Nanobody against an Entamoeba NTF2-related export protein: what each change did at the interface

The target is an NTF2-related export protein from Entamoeba, and the sequence may be only one domain of it. In well-studied eukaryotes, relatives of this protein help carry mRNA out of the nucleus. Target sequence: MSSAEESITQTAIAAHEFVQLYYALFQSRVDELLKMYHQQAVSNWNGNFFSGIAQIRNHLISLTPGKYDIETYDSQPIGDLAQGGSLLFIVTGRVKYNNNENNSREFYHQFILSRSSENVWFIVSENFRLLR

The binder is a nanobody (VHH), the single variable domain of a heavy-chain antibody. Residues in both chains are numbered sequentially, not by an antibody scheme. Starting binder, which served as the first template: QVQLVESGGGLVQTGDSLRLSCAASGRTVSNYNLGWFRQAPGKERELVAAIIRAFGVPYYADFAKGRFTISRDNAKNMLYLRMSSLKPEDTAVYYCAAFRNFFSGDLAKNVDYWGQGTQVTVSS

Computed backbone of the complex, before any changes:
């Protein structure tokens, strides 16, 4: 099995699993979701910067609950200076607040994941943006 | 090959807690997601909870959130499901399962290895 073929397959599997897992945990189990973040992760939410797991936790807990409908997602490997590689994930969709179809916004959600020495992936960078 | 052996089922009362155990063995077991499914009479097998290897986090079905906790002890090759606040609708045969692909459509049809199951009965 070639390394290139294996890498392409792993990227596709990880993207789908990541999207399903992230938003399921985001909407219900923030305490478990936080385990997907690197301790030193950085996150930007609509221009507001959060550094490290404690700040990210406080922000995630403060968010108005919403129902996230995922419309698209893509992933790609990022150049590998450390041999482990990183993954870029881009997600778009809509979030509906208060079960009100008239209170929905488009969103863009970007993640960079890095792999630990034990082949476990962690979010190291995140950017969330409400659009319209 | 992966072998899975469940234990810990039984008859309990509404509101009780119960811990299910699954002994997992085989050289390749670390390459699999491990999880619990259940099958109530007249229903299909449904996911209860799983530990997703790629991210090291658990995933729970909606009915399990807040009441059930899945955990994995890699040193002992054990998977656990602690169930609390049990209800009669939780009555089912509970199966330990090993699978490679979490996202492959109908997850139960894509499980690579099943245990034999353990019966949980919750009386009112």
């Amino acid at each position: 099995m070639s390394s290139a073929e294996e890498s392409i397959t792993q990227t596709a599997i990880a993207a789908h699993e990541f999207v399903q897992l992230y938003y399921a945990l985001f909407q219900s189990r923030v305490d478990e979701l936080l385990k997907m973040y690197h301790q030193q992760a950085v996150s930007n939410w609509n221009g507001n910067f959060f550094s490290g797991i404690a700040q990210i936790r406080n922000h995630l807990i403060s968010l108005t609950p919403g129902k996230y409908d995922i419309e698209t997602y893509d992933s790609q490997p990022i150049g590998d200076l450390a041999q482990g590689g990183s993954l870029l994930f881009i997600v778009t969709g809509r979030v509906k607040y208060n079960n009100n179809e008239n209170n929905s916004r488009e969103f863009y959600h970007q993640f960079i994941l890095s792999r630990s020495s034990e082949n476990v992936w962690f979010i190291v960078s995140e950017n969330f943006r409400l659009l319209r | 090959q992966v072998q899975l052996v469940e234990s810990g089922g039984g008859l309990v009362q509404t509101g009780d807690s119960l811990r299910l155990s699954c002994a997992a063995s085989g050289r390749t077991v670390s390459n699999y997601n491990l999880g619990w499914f259940r099958q109530a009479p007249g229903k299909e097998r449904e996911l209860v909870a799983a530990i997703i290897r790629a991210f090291g986090v658990p995933y729970y079905a909606d009915f399990a959130k807040g009441r059930f906790t899945i955990s994995r002890d890699n040193a002992k090759n054990m998977l656990y499901l602690r169930m609390s606040s049990l209800k009669p609708e939780d009555t089912a045969v509970y199966y330990c399962a090993a699978f490679r692909n979490f996202f492959s459509g109908d997850l139960a049809k894509n499980v690579d290895y099943w245990g034999q199951g353990t019966q949980v009965t919750v009386s009112s």

All structures and binding effects here are computational predictions; nothing was measured in the lab.

The site is mostly helical. The target's Glu17, Phe18, Leu21, Ala24, Leu25, Glu32, Lys35 and Met36 lie on helices, with Trp121 on a neighboring strand. That gives a greasy patch with charged residues around it. In the starting model, the binder's CDR2 covered the patch with Ile52, Phe55, Val57 and Tyr59, while Phe102 and Phe103 in CDR3 met the target's His16, Glu17 and Gln20. Each round tested one change on the template of the moment.

1. The first round tried p.Ala54Leu in CDR2. Ala54 made a backbone-to-backbone hydrogen bond with the target's Trp121. Checked p.Ala54Leu in silico: looks like a wash, so the template stayed as it was. Leu54 kept that bond and added contact with the target's Ala14. Elsewhere, the binder's Val57 lost Leu25 and its Pro58 lost Glu32, so small gains and losses probably canceled out.

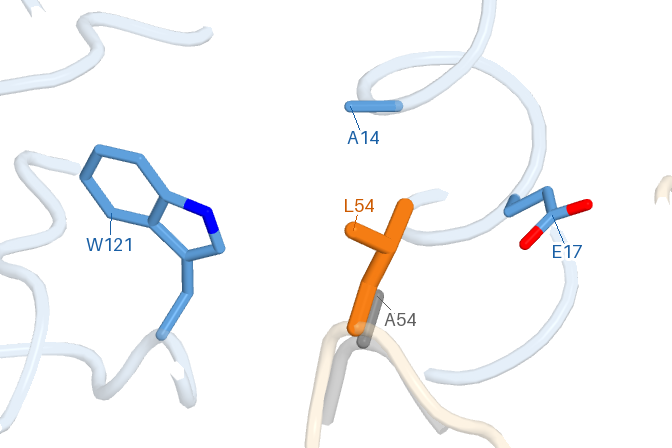
Close-up of p.Ala54Leu with the target's Ala14, Glu17 and Trp121 (old side chain gray, new one orange, target residues blue). Only one of the repeated predictions is pictured each time, with dashes for its possible hydrogen bonds; the discussion ignores those that don't recur across predictions.

2. Next came p.Pro58Thr, also in CDR2, where Pro58 rested against the target's Glu32. When you put p.Pro58Thr into the binder, predicted affinity for the target falls, and the template was kept. The model gave no dependable placement for Thr58, so there are no new contacts to interpret. Threonine is polar and branched, and one or both traits may suit this spot badly.

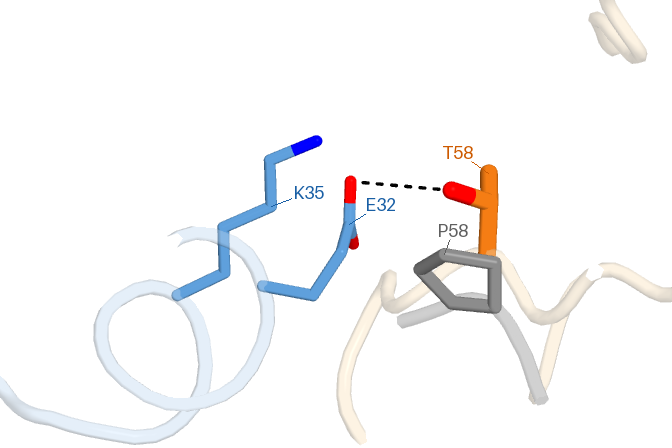
Close-up of p.Pro58Thr with the target's Glu32 and Lys35.

3. This round tested p.Phe55Met. Phe55 sat at the middle of the CDR2 contact, touching the target's Glu17, Phe18, Leu21, Met36 and Trp121. If p.Phe55Met is made, binding to the target is likely to be much poorer, so the template did not change. No trustworthy pose came out for Met55. Methionine is greasy but has no ring, which suggests that the flat aromatic face matters here.

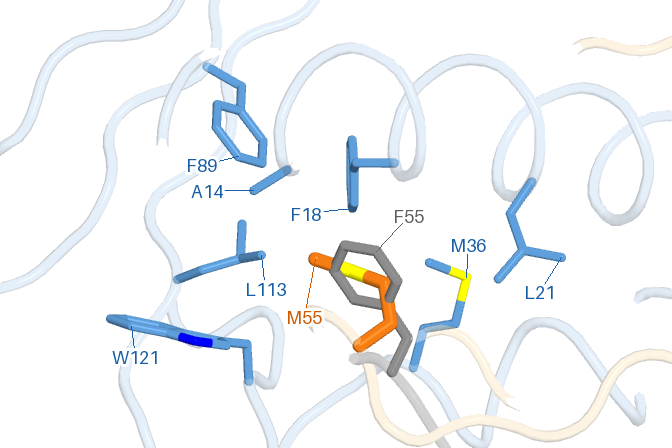
Close-up of p.Phe55Met with target residues including Phe18, Leu21, Met36 and Trp121.

4. p.Val57Ile adds a single carbon to a CDR2 side chain that touched the target's Leu21, Leu25, Lys35 and Met36. Introducing p.Val57Ile is predicted to lower binding to the target by a wide margin, and the template carried on without it. The variant's placement was too uncertain to read contacts from. Since the two side chains are equally greasy in character, a shortage of room is a reasonable guess.

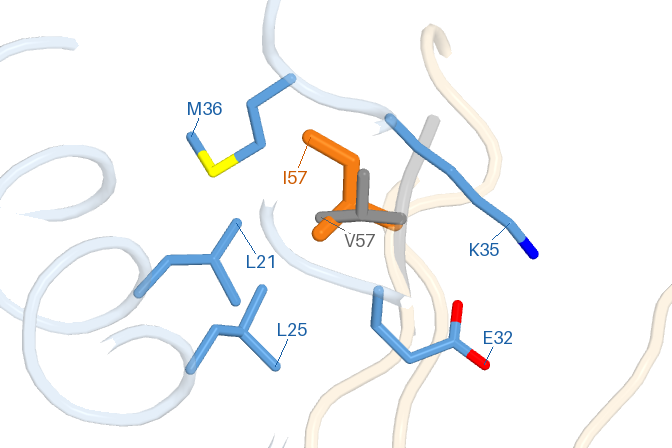
Close-up of p.Val57Ile, laid onto the earlier design's pose, with the target's Leu21, Leu25, Glu32, Lys35 and Met36.

5. Moving to CDR3, p.Phe102Asn replaced a ring that lay on the target's Glu17 and Gln20; the backbone of Phe102 also hydrogen-bonded to Glu17. Checked p.Phe102Asn in silico: looks like a wash, and the template stood. Asn102 still touched Glu17 but lost both the backbone bond and Gln20. Asparagine's polarity may partly offset the lost ring beside these polar residues.

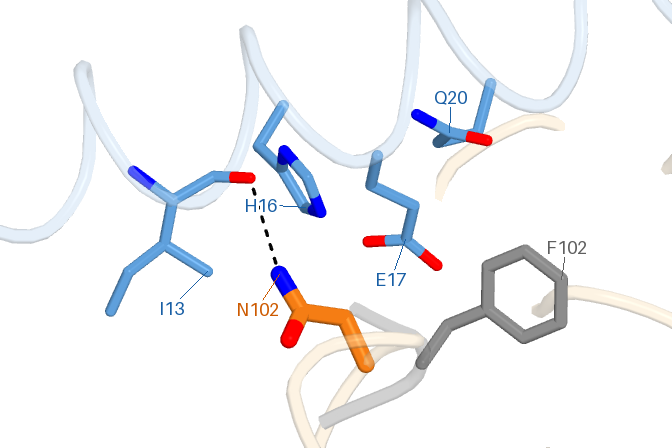
Close-up of p.Phe102Asn with the target's Ile13, His16, Glu17 and Gln20.

6. p.Tyr59Arg went in at the far end of CDR2, where Tyr59 covered the target's Leu21 and Ala24. When you put p.Tyr59Arg into the binder, predicted affinity for the target falls, so the template was retained. Arg59 had no reliable pose. A positive charge facing two nonpolar residues is a likely problem.

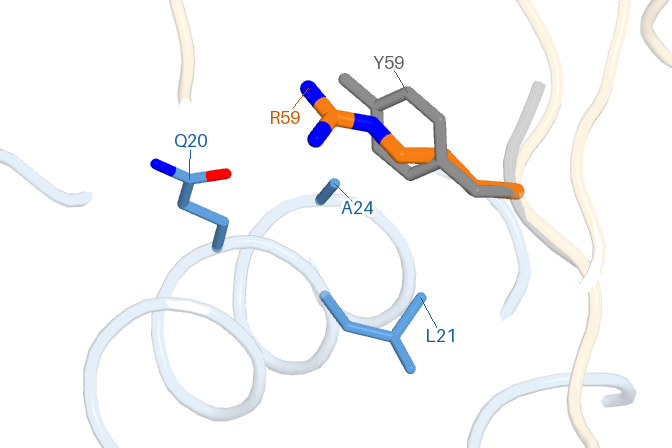
Close-up of p.Tyr59Arg with the target's Gln20, Leu21 and Ala24.

7. Position 55 came up again with p.Phe55Leu, against the same five target residues: Glu17, Phe18, Leu21, Met36 and Trp121. If p.Phe55Leu is made, binding to the target is likely to be far poorer, and Phe55 stayed in the template. Leu55 could not be placed with confidence. Like methionine, leucine is greasy but smaller than phenylalanine and ringless, so grease alone does not seem to be enough.

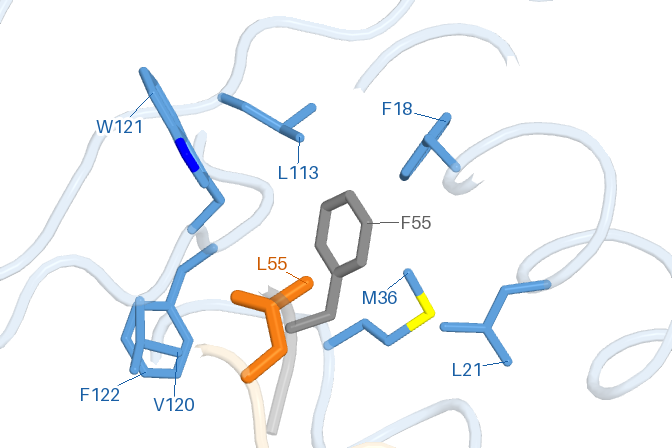
Close-up of p.Phe55Leu, laid onto the earlier design's pose, with target residues including Phe18, Leu21, Met36 and Trp121.

8. p.Tyr59Leu kept a nonpolar side chain facing the target's Leu21 and Ala24 but dropped the tyrosine ring. Introducing p.Tyr59Leu is expected to lower binding to the target, and the template was left alone. The modelled pose was again unreliable. With no charge to blame this time, the missing ring, or simply its bulk, is the likelier cause.

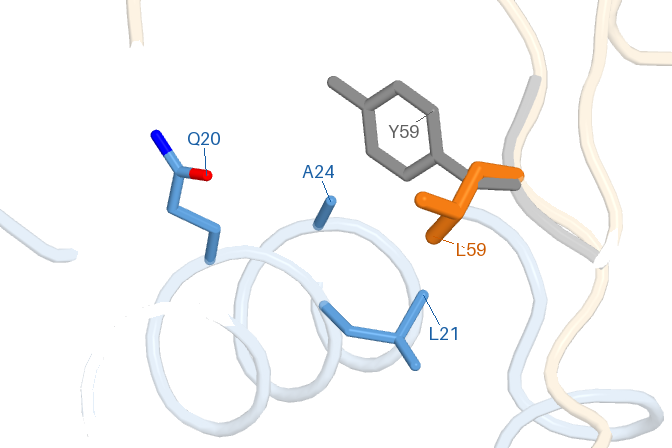
Close-up of p.Tyr59Leu, laid onto the earlier design's pose, with the target's Gln20, Leu21 and Ala24.

9. p.Tyr59Gln put an uncharged polar chain at the same place, again replacing tyrosine's contacts with the target's Leu21 and Ala24. Checked p.Tyr59Gln in silico: looks like a binder downgrade, and a large one, so Tyr59 remained in the template. No dependable pose was found. Glutamine has neither a ring nor a greasy surface to offer those two residues, which probably counts against it.

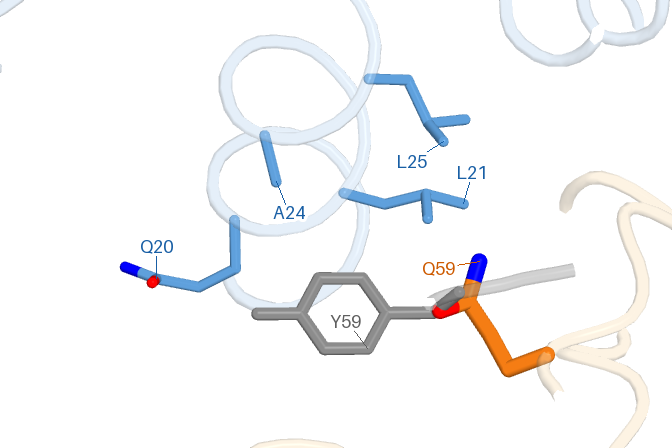
Close-up of p.Tyr59Gln with the target's Gln20, Leu21, Ala24 and Leu25.

10. Back at position 58, p.Pro58Ala trimmed away the proline ring that had rested on the target's Glu32. When you put p.Pro58Ala into the binder, predicted affinity for the target rises sharply, and Ala58 joined the template. The backbone of residue 58 now hydrogen-bonded to Glu32. The binder's Arg53 side chain also bonded to the backbone of the target's Asn119, and Val57 gave up Met36 but reached Glu32. Threonine would have removed the proline ring too, so alanine's small size may be what counts.

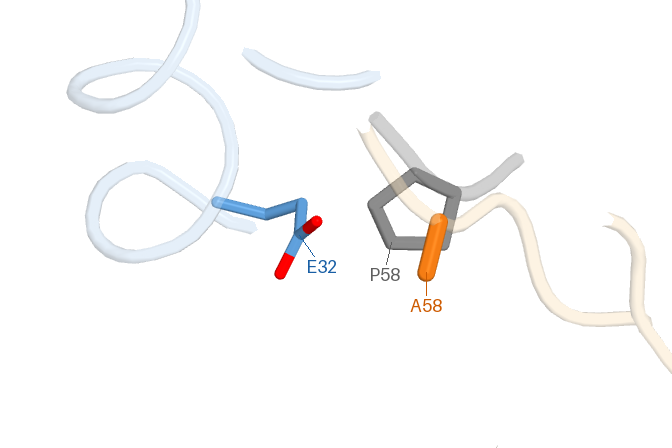
Close-up of p.Pro58Ala with the target's Glu32.

11. p.Phe103Gln swapped a CDR3 ring that lay on the target's Glu17, Gln20 and Leu21. If p.Phe103Gln is made, binding to the target is likely to be better, and Gln103 entered the template. Gln103 itself only grazed His16 and Gln20. The new contacts were elsewhere in the binder: Asn33 hydrogen-bonded to Glu17, Arg53 to Gln10, and Ala54 met Ala14. A polar side chain probably sits more easily than a greasy ring at this largely polar edge.

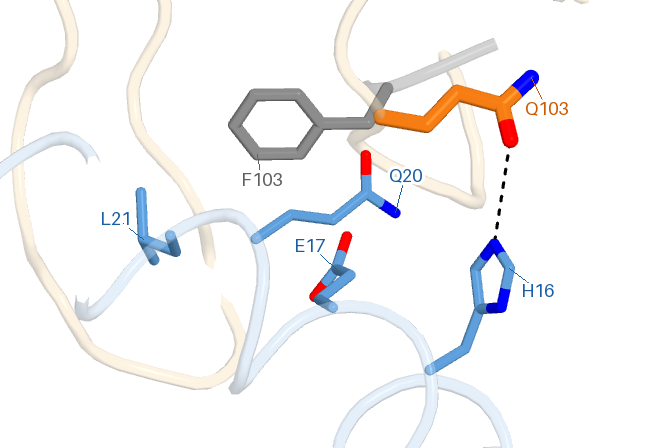
Close-up of p.Phe103Gln with the target's His16, Glu17, Gln20 and Leu21.

12. p.Ser104His followed in CDR3. Ser104 hydrogen-bonded to the target's Gln20 through both its backbone and its side chain. Introducing p.Ser104His is predicted to leave binding to the target about intact, so the template kept serine. His104 lost both bonds and only brushed Gln20 and Ala24, while the binder's Arg100 let go of Ile13. The contacts don't explain why those losses cost so little.

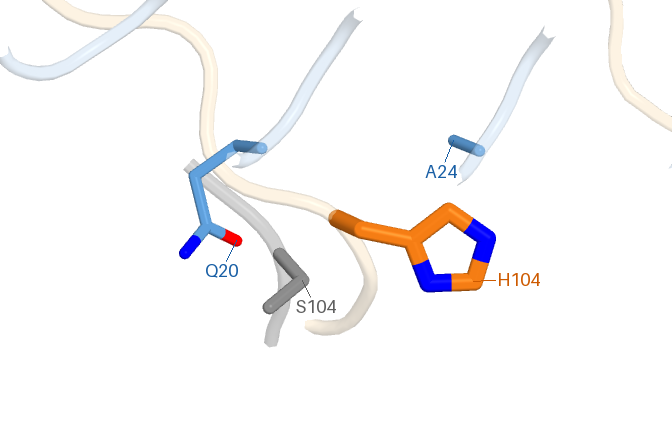
Close-up of p.Ser104His with the target's Gln20 and Ala24.

13. p.Arg53Lys kept the positive charge but shortened the reach in CDR2. Arg53 hydrogen-bonded to the target's Gln10 and to the backbone of Glu118 and Asn119. Checked p.Arg53Lys in silico: looks like a wash, and the template kept arginine. Lys53 merely skimmed Val120, and the binder's Arg100 lost its salt bridge with Glu6. Tyr59 regained Leu21 and Ala24, which may have made up part of the difference.

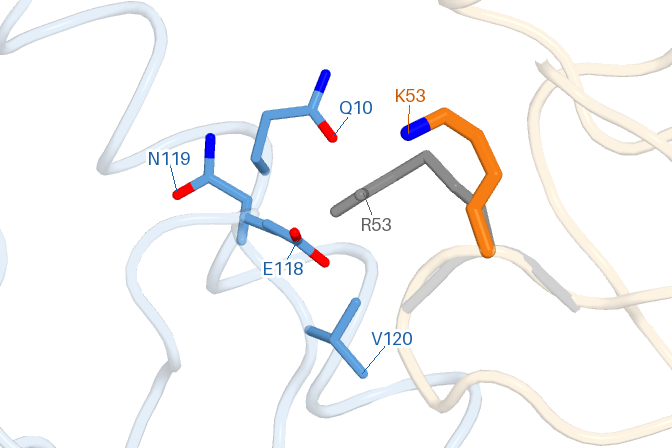
Close-up of p.Arg53Lys with the target's Gln10, Glu118, Asn119 and Val120.

14. p.Asn101Thr changed a CDR3 residue that leaned on the target's His16. When you put p.Asn101Thr into the binder, predicted affinity for the target rises, and Thr101 went into the template. Thr101 touched Ile13 and Glu17 instead, while the binder's Val57 lost Leu21. Threonine carries a methyl group that asparagine lacks, a plausible match for nonpolar Ile13.

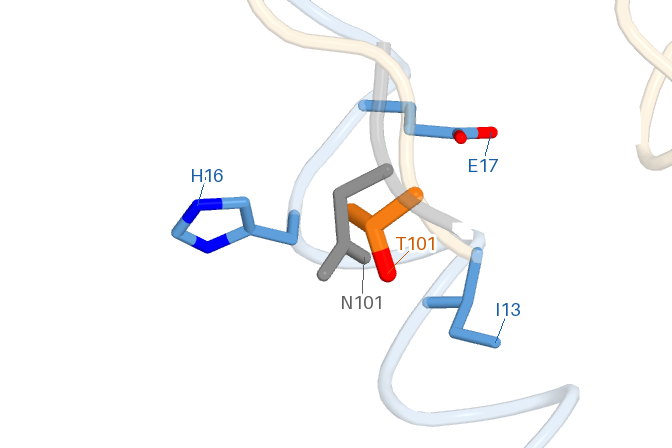
Close-up of p.Asn101Thr with the target's Ile13, His16 and Glu17.

15. p.Phe55Thr returned to the center of CDR2, where Phe55 now touched the target's Ala14 as well as Glu17, Phe18, Leu21, Met36 and Trp121. If p.Phe55Thr is made, binding to the target is likely to be far poorer, so the template held on to phenylalanine. Thr55 reached only Leu21, and the binder's Arg53 lost Asn119. Threonine is probably too small and too polar to fill this space.

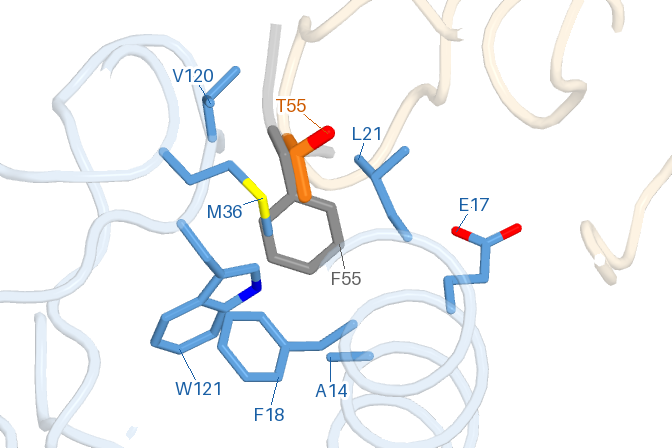
Close-up of p.Phe55Thr with target residues including Ala14, Phe18, Leu21, Met36 and Trp121.

16. p.Gln103Thr revisited position 103, where Gln103 just grazed the target's Gln20. Introducing p.Gln103Thr is expected to leave binding to the target roughly intact, and Gln103 stayed in the template. Thr103 made equally faint contact with His16 and Gln20. With so little touching the target, the exact polar side chain may matter little.

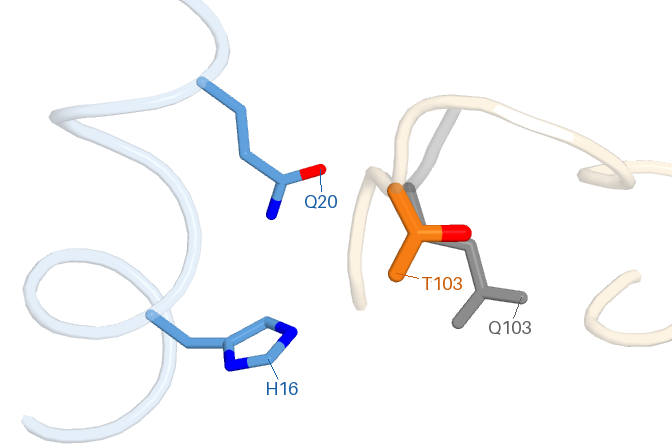
Close-up of p.Gln103Thr with the target's His16 and Gln20.

17. p.Phe102Thr removed the ring that covered the target's Glu17 and Leu21; the backbone of Phe102 also hydrogen-bonded to Glu17. Checked p.Phe102Thr in silico: looks like a binder downgrade, a severe one, and the template kept phenylalanine. Thr102 touched only Glu17, without the backbone bond, and the binder's Asn33 and Arg53 lost their bonds to Glu17 and Gln10. Asparagine had also lost the ring and backbone bond at little cost in an earlier template, so those losses alone don't explain the drop.

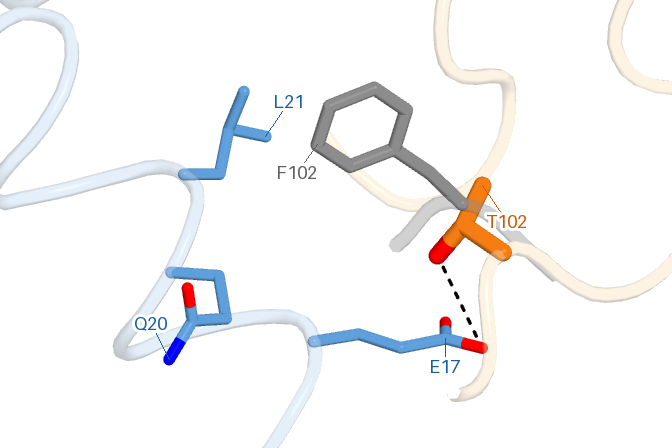
Close-up of p.Phe102Thr with the target's Glu17, Gln20 and Leu21.

18. p.Ile52Lys put a charge in CDR2 where Ile52 rested on the target's Leu21. When you put p.Ile52Lys into the binder, predicted affinity for the target falls steeply, so the template kept isoleucine. Lys52 touched Glu17 and Leu21, but the whole pose shifted, and the binder's Asn33 and Arg53 lost their bonds to Glu17 and Gln10. A charged chain against nonpolar Leu21 is the probable trouble, even with an acidic residue nearby.

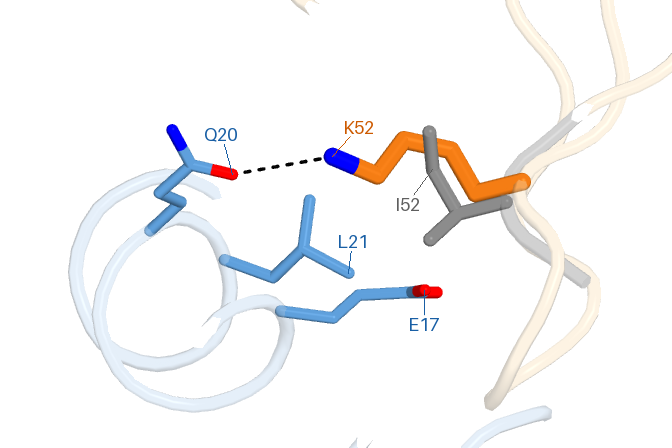
Close-up of p.Ile52Lys with the target's Glu17, Gln20 and Leu21.

The best design overall was the template after round 14, carrying p.Pro58Ala + p.Asn101Thr + p.Phe103Gln. It was predicted to bind far better than the starting nanobody, with a confident modelled interface. Final sequence: QVQLVESGGGLVQTGDSLRLSCAASGRTVSNYNLGWFRQAPGKERELVAAIIRAFGVAYYADFAKGRFTISRDNAKNMLYLRMSSLKPEDTAVYYCAAFRTFQSGDLAKNVDYWGQGTQVTVSS

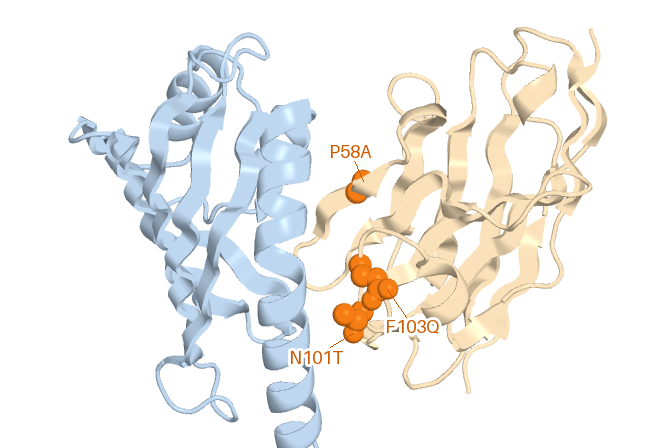
The whole final complex, with the target in pale blue, the binder in pale orange and the side chains that differ from the start as orange spheres.

What does this target want from a binder? The predictions favor a large aromatic side chain at the center of CDR2. Phe55 spans the target's Ala14, Phe18, Leu21, Met36 and Trp121, and methionine, leucine and threonine all fell far short. Around it, they favor keeping Ile52 nonpolar, Val57 no larger than valine and Tyr59 as tyrosine, though lysine and isoleucine were the only alternatives tried at 52 and 57. Tyr59 was tested only in the starting template, and it makes no listed contact in the final model.

At position 58, small is favored: alanine did far better than proline, and threonine did worse. In CDR3, threonine at 101 suits Ile13 and Glu17, and a polar residue at 103 is preferred to phenylalanine, with glutamine and threonine about equal. Phe102 is the safer choice at 102, since threonine was costly, but asparagine's earlier tie leaves the reason open. Positions 53, 54 and 104 tolerated the one change each received.

The main things to avoid are charge against the greasy patch around Leu21, as with lysine at 52 or arginine at 59, and any shrinking of Phe55. Arg100 pairs with the target's Glu6 in the final model, which makes sense as a match of opposite charges, but it was never varied, so its importance is untested.